# Nanobody variants against methionine sulfoxide reductase MsrB

The site on the peptide methionine sulfoxide reductase MsrB poses a mixed chemical problem. Aromatic and sulfur-containing side chains lie among charged residues and flexible loops, so a binder has to cover nonpolar surface while satisfying the polar groups it buries. All structures and binding outcomes described here were predicted computationally, and none was measured.

Target sequence: MSNTKPSERDLKSRLTDEQFQVTQQKGTERAFTGKYVDHKADGTYRCVCCDAELFSSTHKYDSGSGWPSFWLPLAGEAVRTVRDESHGMVRDEVVCSACGAHLGHVFPDGPEPTGLRYCINSASLDFAGDD

Starting nanobody: QVQLQESGGGSVQAGGSLKLSCAASGRVDSIYAMGWFRQAPGQDREFVATIFSNGRTYYADSVKGRFTISRDNAKNTGYLQMNSLKPEDTAVYYCAATVSEDYGDMSPYDYWGQGTQVTVSS

Co-folded model of the target and the binder:
């Protein structure tokens, strides 16, 4: 397991087509289809590409958006934001700080204390339960 | 470019019913989703229900089976039917809308109403 970007060959051999399309090609899974949309177990959400810890279940909330939503990343440097101006819309893309995998977007319509909604593709995440 | 106005709030005894309305005006043809949120004093804003332009609906667990969201596209008005109300449902209820040029894409809740008070007495 590495904090550097995994090779494309490694990713293609490990990831489903959807996981690859989302994380490596900036895709978005269809709303309400991801396995973590309604997932409520206690634990940590890790980058599916490099296994870096990204989000805690304690910051997950039910946004009604159709994608897993978090009001804060696990640590301030776990994710990075990148301005995305595609399709005439300005959004802040969220990527894994360790490997650059596309995760989703962040919006200023979330709950206190941050006011932020990290809207994240399930296909970019792998869950590790508390045990 | 979109204005939202809630109505239908008020006071009701536990077990009662209320129906909230959210009238949209302005650039209403760009609305992809309409949702309801609520906030009680000292609490975080809580998701209640969402209805999408394709008719799909989704509910918070705390309201499933008691609340029904619907939408009249001809009137650009969303509705929240609240049945079997409990004191815990007491809050200011907000209507919100997501606009998107691409159906189903990740989008912010761009527009919010002013809120309507719902009070449920035990």

Residues are numbered sequentially along each chain, without an antibody numbering scheme, and mutations always refer to the binder.

In the starting model, the binder's CDR3 placed Met106 in a pocket formed by the target's Thr28, Trp67, Gly104, Phe107, Cys119, Ile120 and Asn121. In CDR2, Phe52 and Tyr58 lay against target Phe32, while framework Asp61 formed a salt bridge with target Lys40. Each variant was built on the running best and compared with it.

## V28T + A33R + T98I

This variant ranked better than the start and became the running best. In CDR1, Ala33 had made no lasting contact, whereas Arg33 hydrogen-bonded to the backbone of target Gly64 and Ser65. Arginine's long reach and hydrogen-bond donors suit exposed loop carbonyls. Binder Thr50 gave up its own bond to Gly64 and settled against target Phe32. Positions 28 (CDR1) and 98 (CDR3) stayed clear of the target, making Arg33 the likeliest contributor, although it was not tested alone.

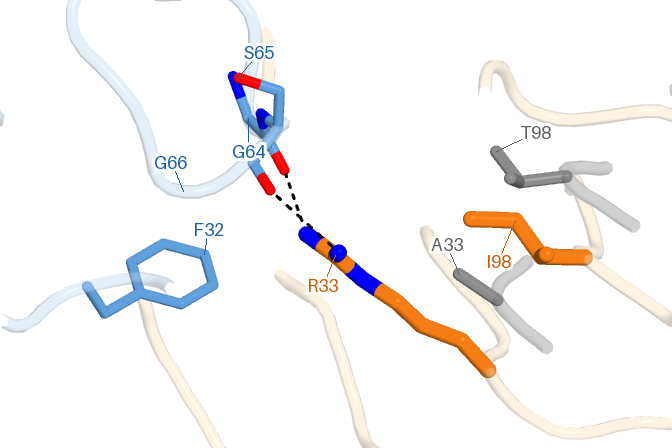
A33R and T98I with target Phe32, Gly64, Ser65 and Gly66; old side chains are gray, new ones orange and target residues blue. Here and below, any dashes link polar atoms that lie close in one sampled model; the text follows the consensus of the predictions, so the two can differ.

## R33V + G104V + P108F

The combination ranked worse. Val33, short and nonpolar, lost the bonds to the target's Gly64–Ser65 backbone. In CDR3, Val104 only grazed the target, much as glycine had, and Phe108 lay against target Asp109 where proline had met target Phe107. The pose also shifted, so the cost could not be assigned to one mutation.

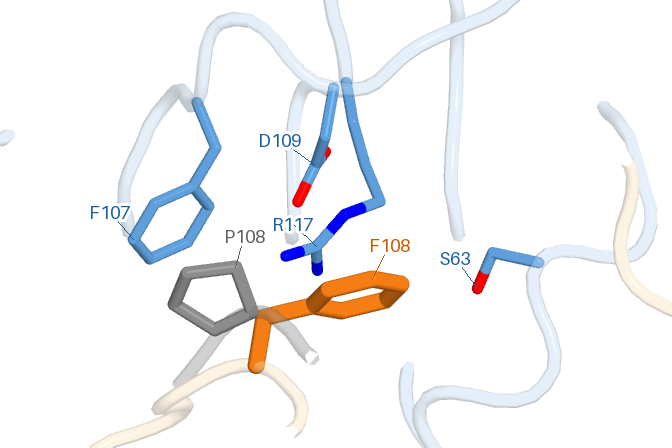
P108F with target Ser63, Phe107, Asp109 and Arg117.

## N54D

N54D ranked higher and was carried forward. In CDR2, Asn54 had no stable contact, and Asp54 just brushed target Arg30. Since binder Arg56 also sat near Arg30, the added negative charge may have eased their repulsion, though no salt bridge appeared. Elsewhere, binder Asp105 gained contact with target Thr28, and Met106 recovered a backbone hydrogen bond to target Arg91 that the first variant had lost.

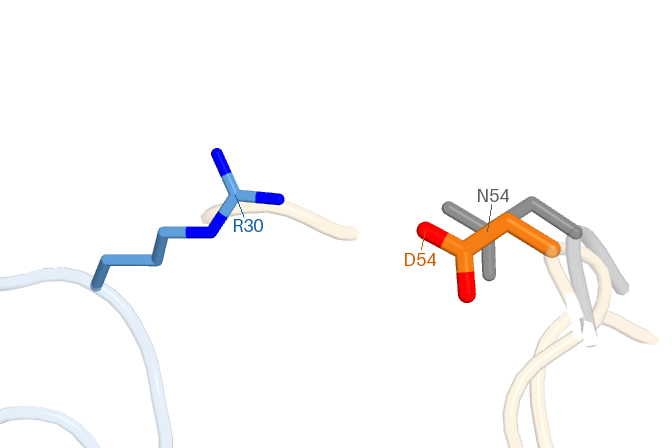
N54D with target Arg30.

## T50N + M106Q + S107G

These mutations were predicted to be harmful together. Asn50 in CDR2 touched target Phe32 as threonine had. Gln106 stayed in the pocket and hydrogen-bonded to target His105, Cys119 and Arg117, but lost methionine's packing against target Gly104, Ile120 and Asn121. Gly107 dropped serine's backbone bond to Arg117. Burying an amide in place of a thioether may have cost more than the new bonds repaid, and glycine may also have loosened CDR3.

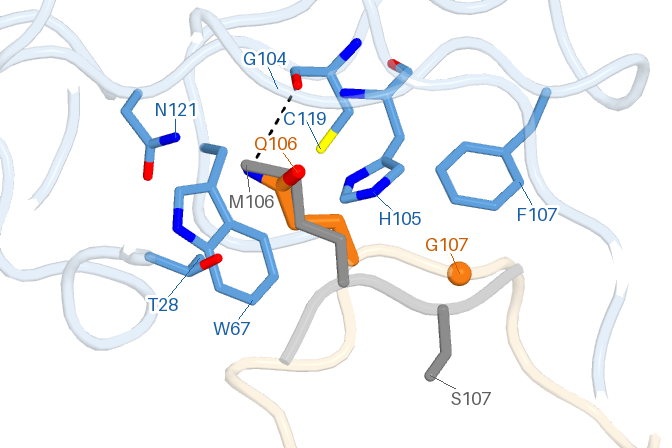
M106Q and S107G with target Thr28, Trp67, Gly104, His105, Phe107, Cys119 and Asn121.

## R33D + D54P

The pair ranked far worse, and no reliable binding mode emerged. Asp33 could not donate the hydrogen bonds that Arg33 had made to the target's Gly64–Ser65 backbone, while Pro54 removed the charge near target Arg30 and constrained CDR2. Either could have been responsible.

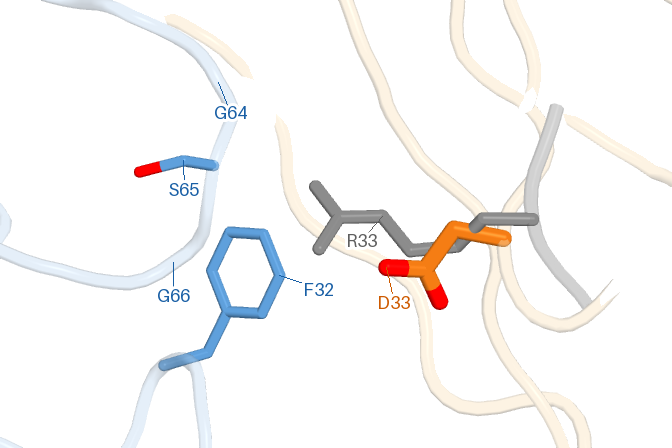
R33D with target Phe32, Gly64, Ser65 and Gly66.

## R33A + F52Y + R56K

This variant ranked far lower, with its placement left uncertain. Ala33 removed the side chain that bonded to the target loop, Tyr52 added a hydroxyl to a ring that had rested on target Ala31 and Phe32, and Lys56 kept a positive charge at the position near target Arg30. The starting design had docked with Ala33, so that reversion alone may not explain so large a drop.

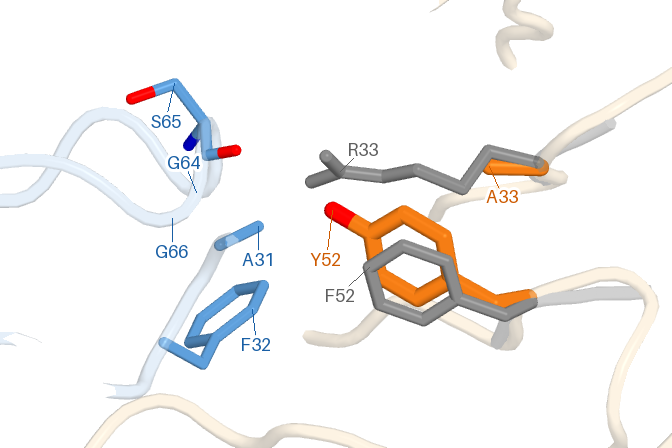
F52Y and R33A, laid onto the earlier design's pose, with target Ala31, Phe32, Gly64, Ser65 and Gly66.

## D102Y + D105Y + S107V

These CDR3 mutations were predicted to stabilize the complex and joined the running best. Asp102 had hydrogen-bonded to target His87, and Asp105 had bonded to target Thr28 and His87 and formed a salt bridge with target Arg91. Both tyrosines now packed against target Met89, with Tyr105 keeping a hydrogen bond and packing contact to His87. Val107 lost serine's backbone bond to target Arg117 and made only light contacts, while framework Asp44 gained a bond to the backbone of target Glu112.

Aromatic rings pair well with methionine, and covering Met89 may have outweighed the lost polar contacts. The mutations' individual shares remained unknown.

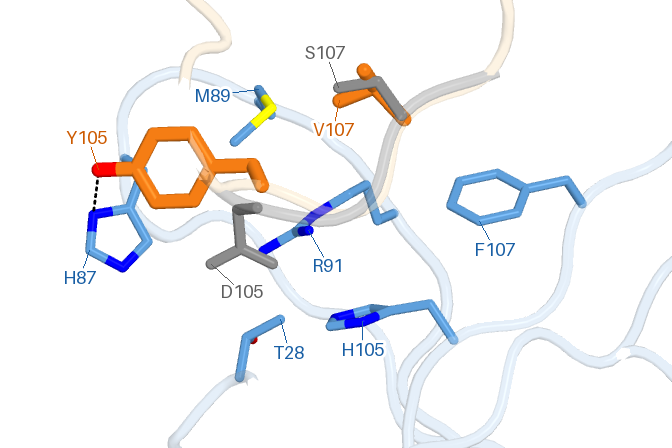
D105Y and S107V with target Thr28, His87, Met89, Arg91, His105 and Phe107.

## S53R + D110Q

The pair was predicted to be helpful, and both mutations were kept. Neither position 53 in CDR2 nor position 110 in CDR3 engaged the target persistently before or after, so contacts did not explain the gain. Both changes made the binder more positive, but any electrostatic benefit was conjecture.

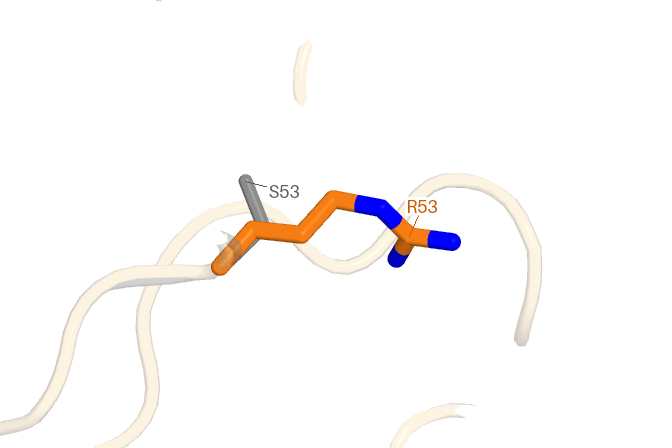
S53R, with no target residue close enough to be drawn.

## Y58A + Y105K + P108G

The variant ranked far worse and could not be placed with confidence. It removed the rings that had covered target Phe32 (Tyr58), His87 and Met89 (Tyr105), and Phe107 (Pro108). Lys105 also brought a positive charge to a position that had been near target Arg91. The combined loss of packing was a plausible cause.

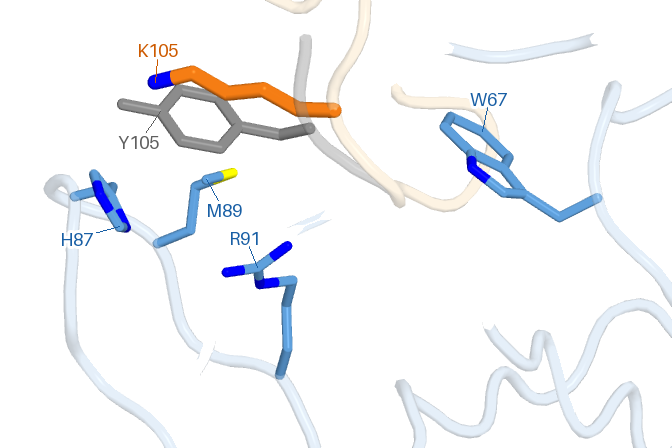
Y105K with target Trp67, His87, Met89 and Arg91.

## R33L + Y58M + G104T

This set was predicted to destabilize the complex strongly. Leu33 traded arginine's backbone bonds for packing against target Phe32. Met58 kept tyrosine's contact with Phe32 and also reached target Val37, while Thr104, like glycine, only skimmed target Thr28. Binder Tyr102 lost its contact with target Met89. The added nonpolar contacts apparently did not make up for these losses.

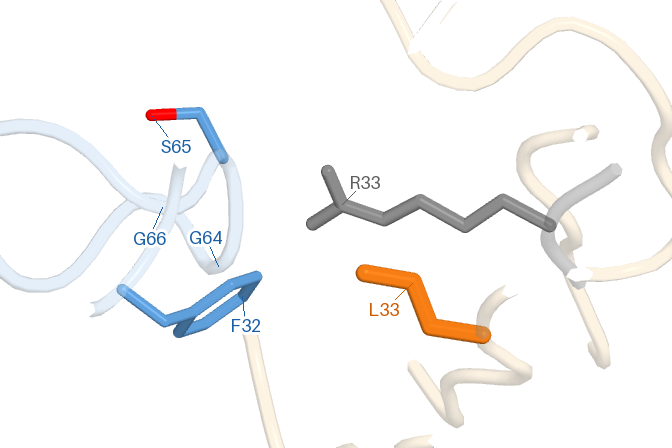
R33L with target Phe32, Gly64, Ser65 and Gly66.

## Y58F + G104N + Y109T

The result ranked far lower than the running best. Phe58 still lay against target Phe32, and Asn104 gained packing with target Arg30 and a hydrogen bond to the backbone of target Ala31. In CDR3, Thr109 lost tyrosine's light touch on target Gly64, and the salt bridge from binder Asp61 to target Lys40 disappeared. These modest changes did not clearly account for the size of the drop; replacing the binder's Gly104 or Tyr109 may have disturbed the shape of CDR3.

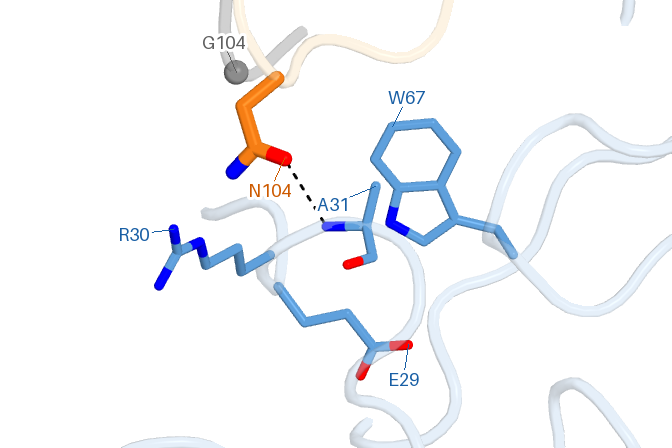
G104N with target Glu29, Arg30, Ala31 and Trp67.

## Y58V + P108Y

These mutations were predicted to be very harmful, leaving no dependable model of the complex. Val58 offered less surface than the tyrosine that had met target Phe32. Tyr108 replaced a compact, rigid proline beside target Phe107 with a bulky side chain. Lost packing and crowding were both possible explanations.

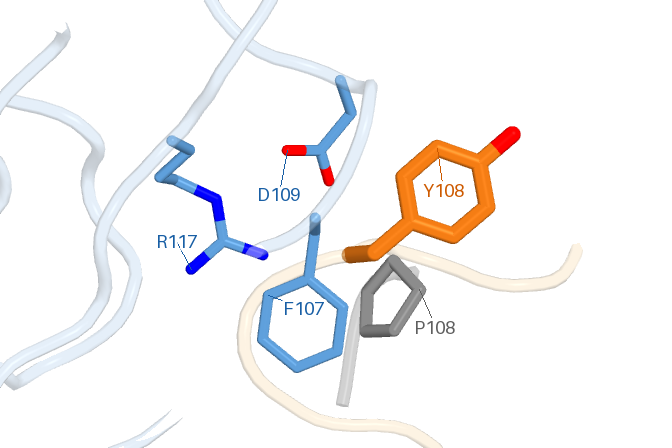
P108Y, laid onto the earlier design's pose, with target Phe107, Asp109 and Arg117.

## R33H + R56T + M106N

This combination ranked far worse and yielded no trustworthy pose. His33 lacked arginine's reach toward the target's Gly64–Ser65 backbone, and Asn106 was shorter and more polar than the methionine that had filled the pocket. Thr56 removed a like charge near target Arg30, but any benefit was hidden by the overall loss.

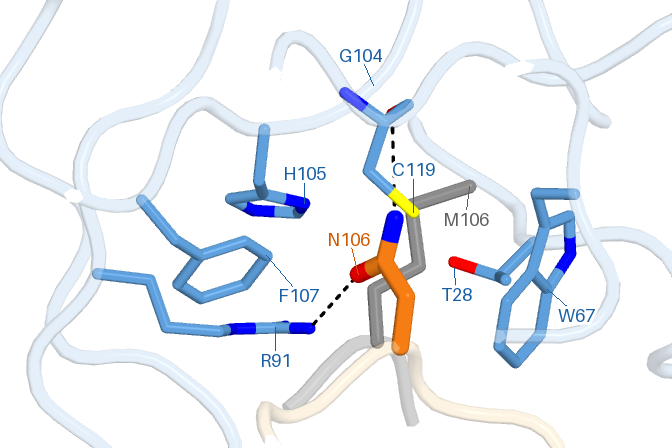
M106N with target Thr28, Trp67, Arg91, Gly104, His105, Phe107 and Cys119.

## V107D

V107D alone was predicted to destabilize the complex greatly. Val107 had lightly touched target Met89, Phe107 and Arg117, whereas Asp107 formed a salt bridge with target Arg91. At the same time, binder Tyr105 lost its packing on Met89, and the backbone bond of binder Met106 moved from Arg91 to Arg117. The carboxylate may have been costly to desolvate here, or its new pairing may have pulled CDR3 out of position.

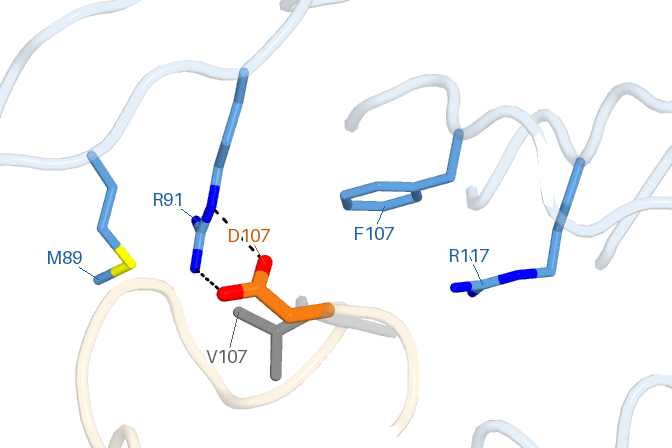
V107D with target Met89, Arg91, Phe107 and Arg117.

## Y102R + M106F

The variant ranked far lower, with no convincing placement on the target. Arg102 replaced the ring that had rested on target Met89, and Phe106 substituted a wide, rigid group for the flexible pocket-filling methionine. The pocket may not accommodate such a ring, but this pair did not isolate that effect.

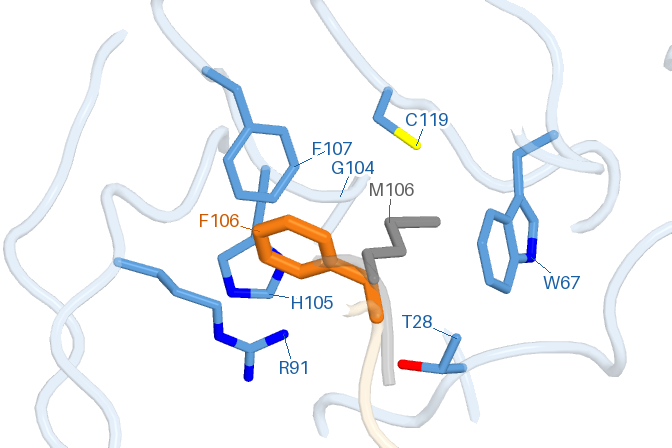
M106F, laid onto the earlier design's pose, with target Thr28, Trp67, Arg91, Gly104, His105, Phe107 and Cys119.

## The resulting design

The overall best carried V28T + A33R + S53R + N54D + T98I + D102Y + D105Y + S107V + D110Q. It ranked far better than the start, and its interface was predicted with confidence.

Final sequence: QVQLQESGGGSVQAGGSLKLSCAASGRTDSIYRMGWFRQAPGQDREFVATIFRDGRTYYADSVKGRFTISRDNAKNTGYLQMNSLKPEDTAVYYCAAIVSEYYGYMVPYQYWGQGTQVTVSS

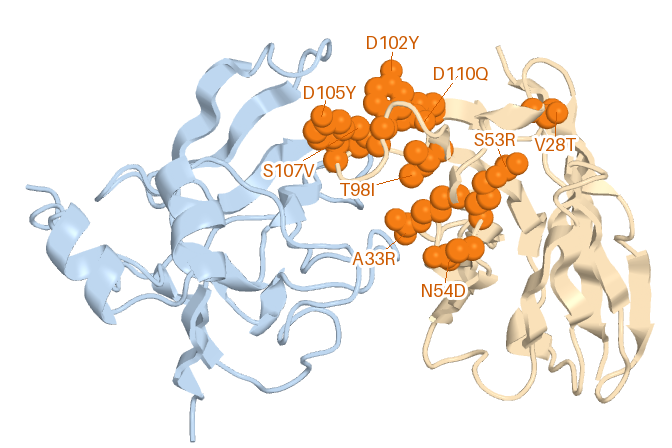
The whole final complex, with the target pale blue, the binder pale orange and side chains that differ from the start as orange spheres.

## What this target wants from a binder

The predictions favored a flexible, nonpolar Met106 in the pocket lined by target Trp67, Phe107 and Cys119, with a compact Pro108 alongside. They also favored tyrosines at binder positions 102 and 105 over the target's His87–Met89 patch, aromatic Phe52 and Tyr58 against target Phe32, and a long hydrogen-bond donor, Arg33, at the target's Gly64–Ser65 backbone. Asp54 near target Arg30 was favored in a single-mutation comparison.

Every variant that replaced the binder's Arg33, Tyr58, Gly104, Met106 or Pro108 ranked lower, although each carried other mutations too. The clearest thing to avoid was aspartate at binder position 107, where the predictions preferred small, uncharged valine. New hydrogen bonds and salt bridges were not enough for a higher rank when existing packing was lost with them.